The target is a SUI1 domain-containing protein from Opisthokonta, and the sequence used here may be just one domain of it.

Target sequence: MFPSNDVKEDQNILHVRICQQPSRRFLTVVEGIPEENCPMISETLKRKLACRGTHIKNKKTVEFSGDHSYNIKEMLQTLMPGYQIIIHGKK

The binder is a nanobody (VHH) that starts as: QVQLQESGGGLVQAGGSLRLSCVASGRISSNNTMVWFRQAPGKERKFVAAINIGGYNYAESVKGRFTISRDNAKNTVHLQMNSLKPEDTAVYYCHSVDIPTLKEYWGKGTQVTVSS

Here is the predicted structure of the unmutated complex.
């Protein structure tokens, strides 16, 4: 099977990465969000996750403080229907 | 506080076209995503198409045949369905998500039946 995604299916994928900072604190980074949706994702999820949320301008990316890998997928599926959510770097 | 009402379903021959409409009543955020889902008998509800401020996307099975569009002035979303196939037979549901509560709203559905 081809990768199940063509170029347009790549636009329908959100990548969630957990990054550990030098302070040993974590960030949850969500990539692939259409730029126009990033403010809504940032504002909605920072409230629901009770964390800091930052839209990284022009990168289709929102970052959230903490490791939210276990509870962010369902929220993203609700906010971005039709998108595949891939969780990377769970450690 | 959002109510969704679908219309435009019916019986059509394979190769035919139908245009579905979904009218939203109540307040809709400009950030809301409007979605069409469908559910065939005995199957799970499946994504068809969505439209929001960032653009639109389609399930692979309907690309090139279905077109989603939105009339913000009338709080209406349309699904133009061309080149219909028997496997498109389903109840089609309109769906919206309230921001920031993440509360979901579903219409009651409209039946589309495609005969061979």
């Amino acid at each position: 099977m081809f990768p199940s995604n063509d170029v347009k299916e790549d636009q329908n994928i959100l990548h969630v990465r957990i990054c550990q900072q030098p302070s040993r604190r974590f960030l949850t980074v969500v990539e692939g969000i259409p730029e126009e949706n990033c403010p809504m994702i940032s504002e909605t999820l920072k409230r629901k996750l009770a964390c800091r949320g930052t839209h990284i301008k022009n990168k289709k990316t929102v970052e959230f403080s903490g490791d939210h890998s276990y509870n962010i997928k369902e929220m993203l599926q609700t906010l971005m229907p039709g998108y595949q959510i891939i969780i990377h770097g769970k450690k | 506080q959002v109510q969704l009402q679908e219309s435009g379903g019916g019986l059509v021959q394979a190769g035919g076209s139908l245009r579905l409409s979904c009218v939203a009543s109540g307040r809709i955020s400009s950030n809301n995503t409007m979605v069409w889902f469908r559910q065939a008998p005995g199957k799970e509800r499946k994504f068809v198409a969505a439209i929001n401020i960032g653009g639109y996307n389609y399930a692979e099975s309907v690309k090139g045949r279905f077109t989603i569009s939105r009339d913000n002035a009338k709080n209406t979303v349309h699904l133009q369905m061309n080149s219909l196939k028997p496997e498109d037979t389903a109840v089609y549901y309109c769906h919206s998500v309230d921001i920031p509560t993440l509360k979901e709203y579903w219409g009651k559905g409209t039946q589309v039946t495609v005969s061979s």

The site spans helical target residues between E36 and K48 and at T78 and L79, along with loop residues near the N-terminus and at P34, P81, G82 and Y83. Numbering is sequential along each chain and follows no antibody scheme. All structures and binding changes here are computed from predicted interfaces, not measured. Each round mutates the template, meaning the best nanobody so far.

## Round 1

Q: What does N57F, in CDR2, do to predicted affinity?

A: It stays about level, and the template is kept. N57 lies against target N12, whereas F57 rests on target M80 and Y83. A hydrophobic contact seems to replace a polar one of similar value.

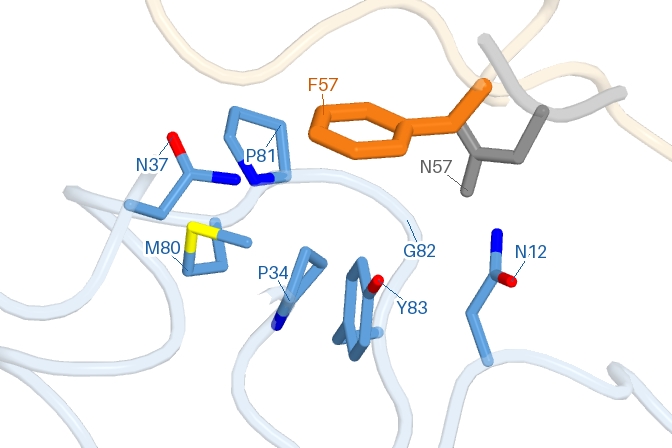
N57F near target N12, M80 and Y83, with the old side chain gray, the new one orange and target residues blue. The close-ups each come from a single predicted structure, whose polar contacts are dashed; the discussion ignores those that don't recur across predictions.

## Round 2

Q: How does G54V/N57L/I99F fare?

A: The calculation strongly disfavors it. In the template, G54 grazes target P34, E36 and N37, N57 meets target N12, and I99 in CDR3 sits on target M40. The variant has no reliable placement, so no single mutation can be blamed.

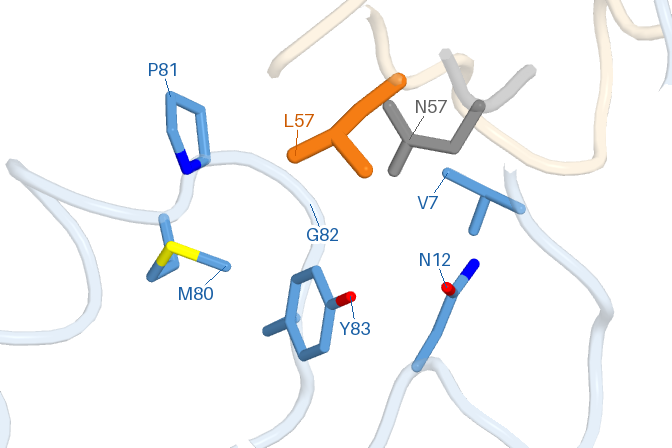
N57L beside target N12, M80, P81 and Y83.

## Round 3

Q: What follows from E104P, in CDR3?

A: Predicted affinity increases, and this becomes the template. E104 leans on target T78, but P104 has no lasting target contact, and binder L102 also loses target T44. These losses do not explain the gain, though proline may help by stiffening the loop.

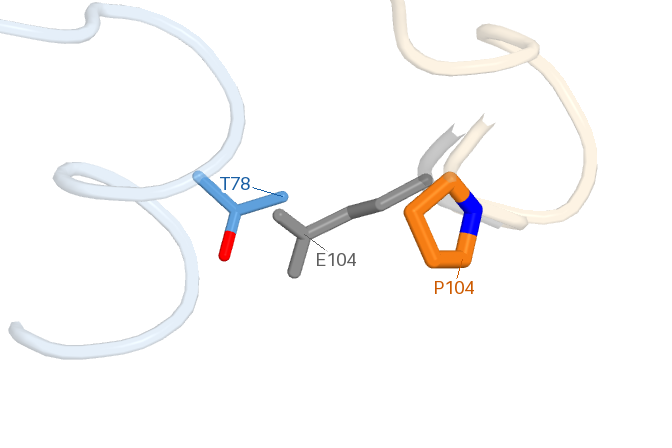
E104P next to target T78.

## Round 4

Q: How does the calculation treat V35M/G54S/V97I, one mutation in each CDR?

A: It is heavily disfavored. The template's V35 touches target P81, G54 skirts target E36 and N37, and V97 lies near target T78. Every replacement is larger, so crowding is possible, but the variant yields no dependable pose to confirm it.

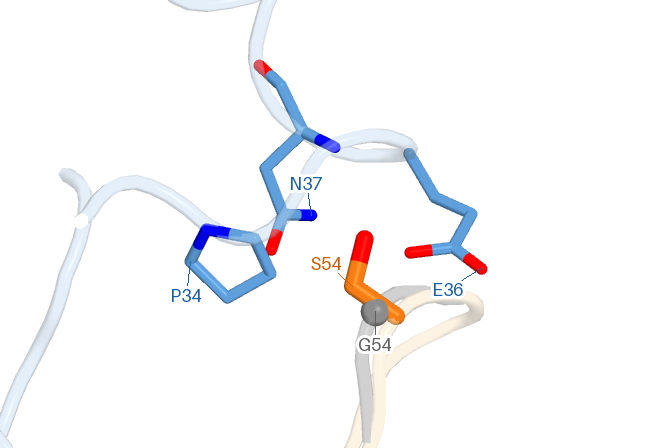
G54S overlaid on the template's pose, with target P34, E36 and N37.

## Round 5

Q: What is the effect of I53T/G54Y/I99T?

A: Predicted affinity decreases sharply, with no clear binding mode. Threonines would reduce the nonpolar surface that I53 offers target E36 and I99 offers target M40. Tyrosine also adds a large ring where G54 approaches the target, and any of these could matter.

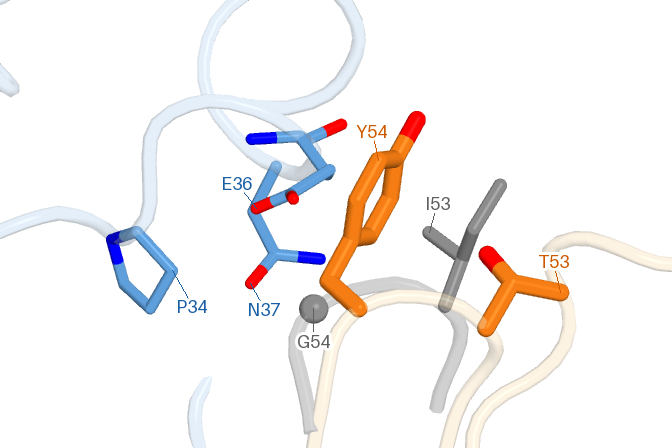
G54Y and I53T on the template's pose, near target P34, E36 and N37.

## Round 6

Q: Where does I99L/L102A/P104Q, all in CDR3, leave the design?

A: It is favored by the calculation, and all three mutations carry forward. L99 trades target M40 for L79 and a backbone hydrogen bond to target T44. A102 keeps target K48 but gives up L79, and Q104 restores contact with target T78.

Binder P100 also gains target M40 and a backbone hydrogen bond to T44. The loop appears to sit better along the helix, though no mutation is tested alone.

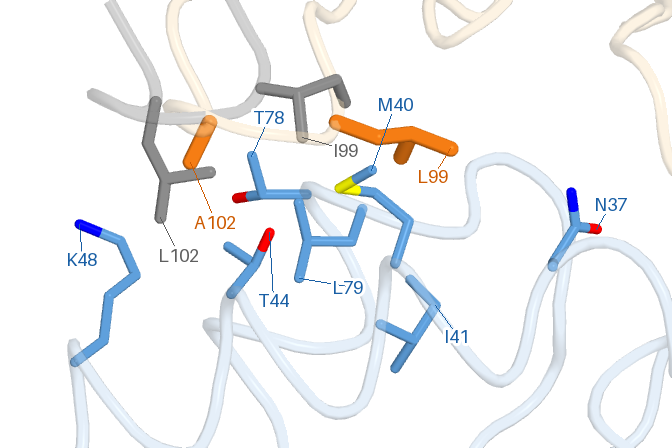
I99L and L102A among target M40, T44, K48 and L79.

## Round 7

Q: What happens with A50I/Y58F, in CDR2?

A: Predicted affinity falls steeply. The template's A50 only brushes target P81, as Y58 does target N12, and the variant cannot be placed with confidence. Such light contacts leave the loss unexplained.

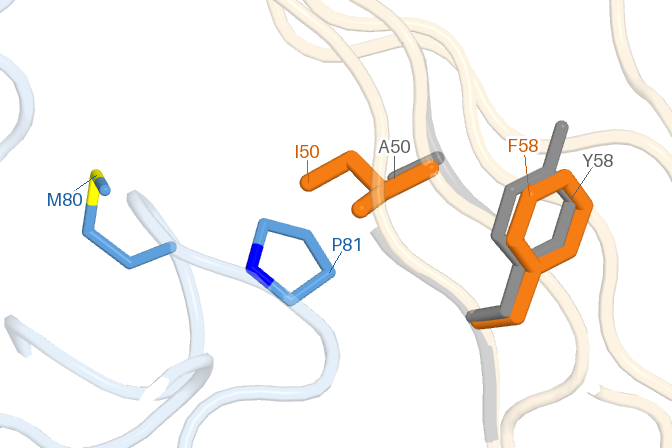
A50I and Y58F superimposed on the template's pose, with target M80 and P81.

## Round 8

Q: How does N52W/G54R/P100D compare with the template?

A: It is strongly disfavored by the calculation, and its pose is uncertain. Tryptophan removes the N52 side chain that hydrogen-bonds to target N37, while arginine adds bulk at G54 nearby. Aspartate puts a charge where P100 covers target M40, plausibly a poor match.

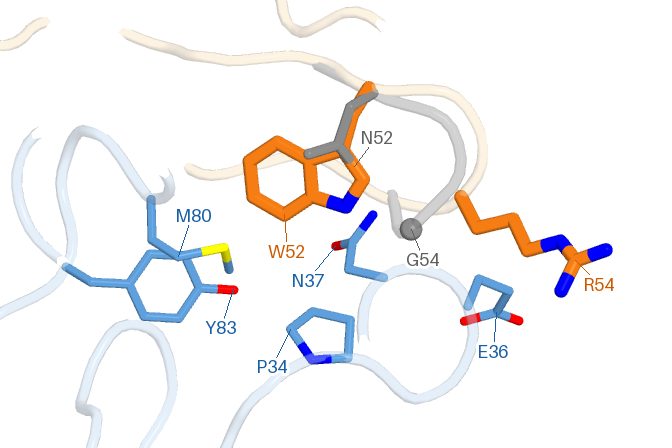
N52W and G54R on the template's pose, beside target P34, E36 and N37.

## Round 9

Q: What does I53F/N57R/L99K do?

A: Predicted affinity decreases greatly, and no trustworthy complex emerges. In the template, I53 meets target E36, N57 hydrogen-bonds to the backbone of target P81, and L99 contacts target L79. A lysine charge beside that target leucine is one possible cost.

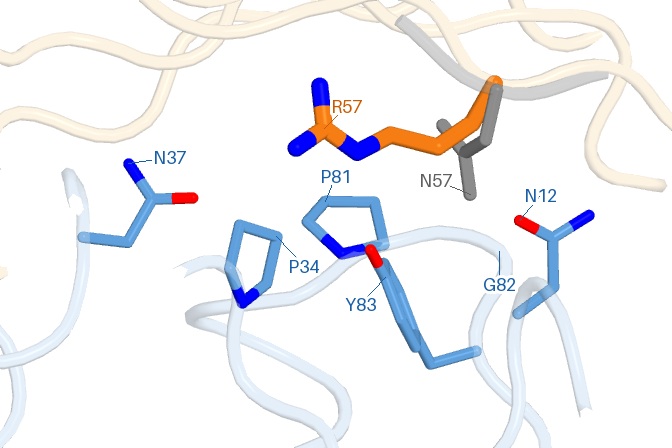
N57R overlaid on the template's pose, near target N12, P81 and Y83.

## Round 10

Q: What about G54R alone?

A: The calculation disfavors it by a wide margin and finds no convincing pose. G54 lies just against target P34, E36 and N37. Although arginine could in principle pair with that glutamate, the position probably needs glycine's small size or backbone freedom.

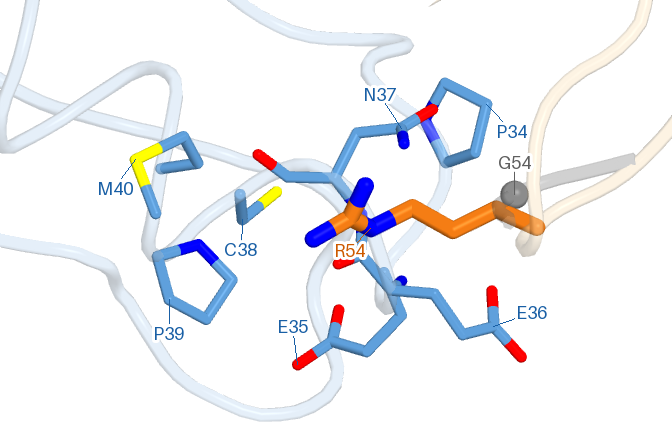
G54R on the template's pose, alongside target P34 through M40.

## Round 11

Q: How does predicted affinity respond to N57K/Y58I?

A: It drops far below the template's. N57 contacts target N12 and hydrogen-bonds to the target P81 backbone, while Y58 skims target N12. Losing that bond may contribute, but the variant's placement is too doubtful to tell.

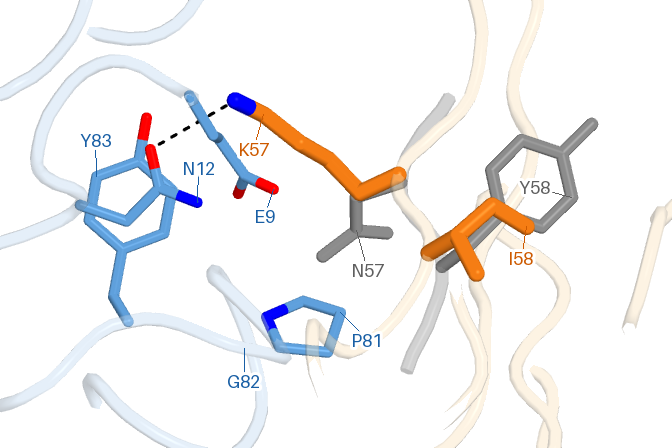
N57K and Y58I with target E9, N12 and P81.

## Round 12

Q: What comes of L99M/T101K, in CDR3?

A: The pair is heavily disfavored by the calculation, with no settled pose. T101 has no persistent target contact, whereas L99 engages target T44 and L79. Flexible methionine may fit less well than branched leucine, or the added charge may disturb the loop.

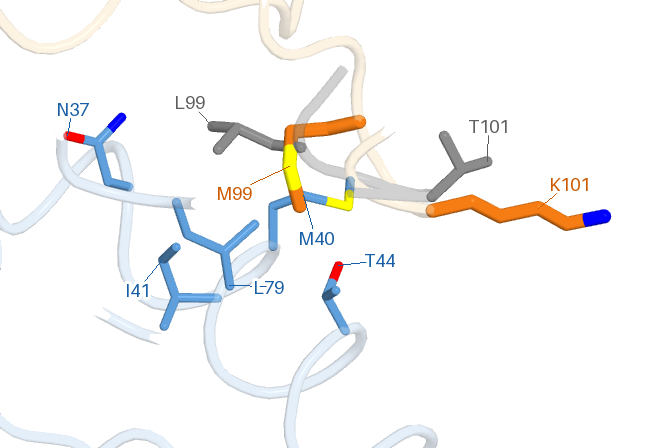
L99M and T101K on the template's pose, near target M40, T44 and L79.

## Round 13

Q: Which way does I53F/N57S/T101P move predicted affinity?

A: It decreases steeply. The mutations alter I53 against target E36, shorten N57 beside target N12 and P81, and constrain the CDR3 backbone. Without a credible pose, their effects cannot be separated.

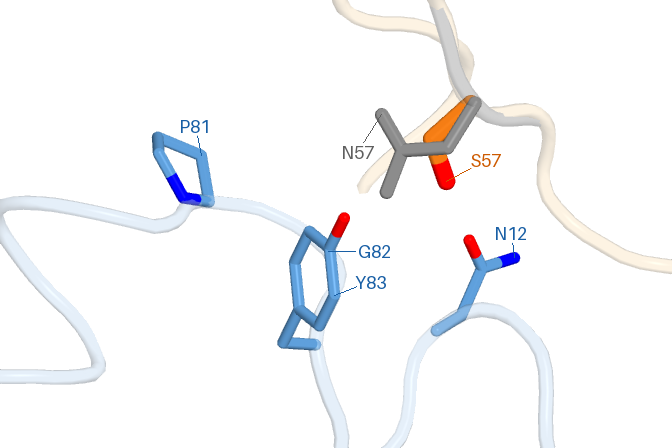
N57S superimposed on the template's pose, with target N12, P81, G82 and Y83.

## Round 14

Q: How is I53A/N57L/L99M judged?

A: The calculation strongly disfavors it and leaves the binding mode unresolved. Alanine would trim the contact with target E36, leucine lacks the amide that N57 offers target P81, and methionine reshapes the side chain facing target L79. Each is a possible cause.

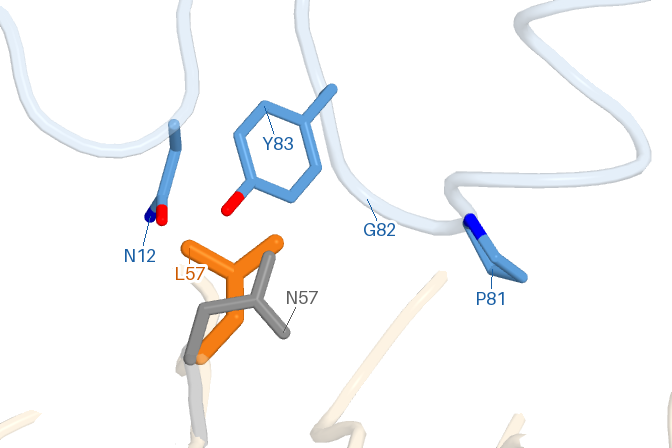
N57L on the template's pose, beside target N12, P81, G82 and Y83.

## Round 15

Q: What results from Y56I/K103E, in CDR2 and CDR3?

A: Predicted affinity increases, and both mutations join the template. Neither position holds a steady target contact before or after, although binder P100 gains packing against target R47. The benefit may be indirect, through loop shape or overall charge.

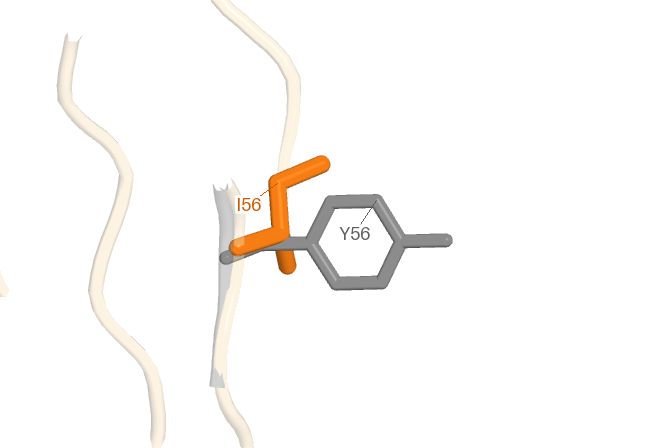
Y56I, with no target residue near enough to draw.

## Round 16

Q: How does V97I/D98N/P100L, in CDR3, fare?

A: It is favored by the calculation and becomes the template. I97 presses against target T78 and L79, which V97 only grazes, and position 98 still has no stable contact. L100 keeps packing against target M40 and E43, while its contacts with target T44 and R47 become backbone hydrogen bonds.

The pose also shifts. Binder G54 gains a backbone hydrogen bond to target N37, and binder T33 leaves target P81. Binder L99 reaches target N37 and swaps packing on T44 for a backbone hydrogen bond. Larger aliphatic side chains probably fit the helical surface better, but the credit belongs to the set.

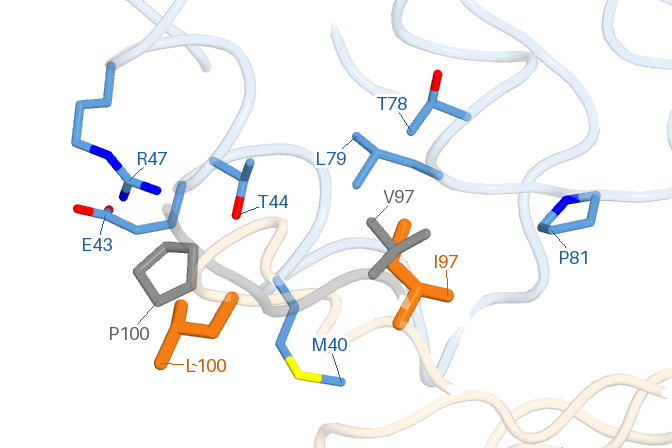
P100L and V97I with target M40, E43, T44, R47, T78 and L79.

## Round 17

Q: What does I53V do, in CDR2?

A: Predicted affinity is essentially unchanged, so the template keeps I53. Isoleucine rests on target E36, while the shorter valine only brushes target E36 and N37. The extra carbon apparently contributes little.

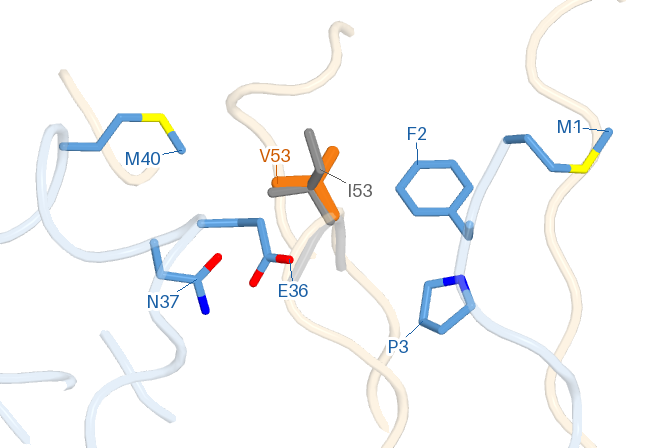
I53V near target F2, E36, N37 and M40.

## Round 18

Q: What is the outcome of N57D/L99P?

A: Predicted affinity decreases greatly, and no reliable pose remains. N57 touches target N12, and L99 nestles among target N37, M40 and L79 with a backbone hydrogen bond to T44. Proline may distort that backbone, although the new charge at 57 could also contribute.

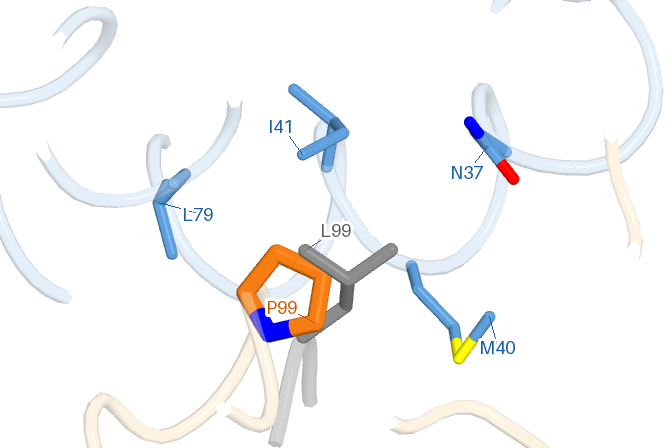
L99P on the template's pose, among target N37, M40, I41 and L79.

## The resulting design

The best design comes from round 16 and carries Y56I/V97I/D98N/I99L/P100L/L102A/K103E/E104Q. The calculation favors it far above the start and models its interface confidently.

Final sequence: QVQLQESGGGLVQAGGSLRLSCVASGRISSNNTMVWFRQAPGKERKFVAAINIGGINYAESVKGRFTISRDNAKNTVHLQMNSLKPEDTAVYYCHSINLLTAEQYWGKGTQVTVSS

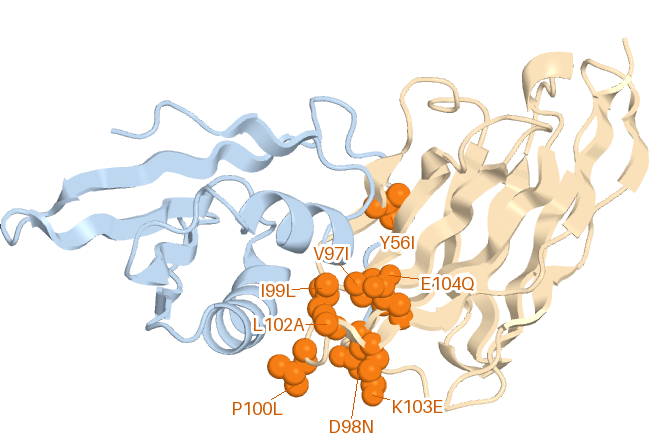
The whole final complex, with the target pale blue, the binder pale orange and side chains that differ from the start as orange spheres.

## What this target wants

The predictions favor aliphatic CDR3 side chains against the target's helices: binder I97 on target T78 and L79, L99 on target N37, M40 and L79, and L100 on target M40 and E43. Backbone hydrogen bonds to target T44 and R47 accompany this packing, while the binder's hydrophobic V35 and F47 cover target P81.

In CDR2, the favored design keeps N52 and G54, both hydrogen-bonded to target N37. Binder position 53 accepts isoleucine or valine, and 57 accepts asparagine or, on the starting design, phenylalanine.

The predictions argue against replacing binder G54, since every variant that does so is strongly disfavored, though only arginine is tested alone. They also suggest caution with charge at binder position 57 and with anything but leucine or isoleucine at 99, although that evidence comes entirely from combined mutations.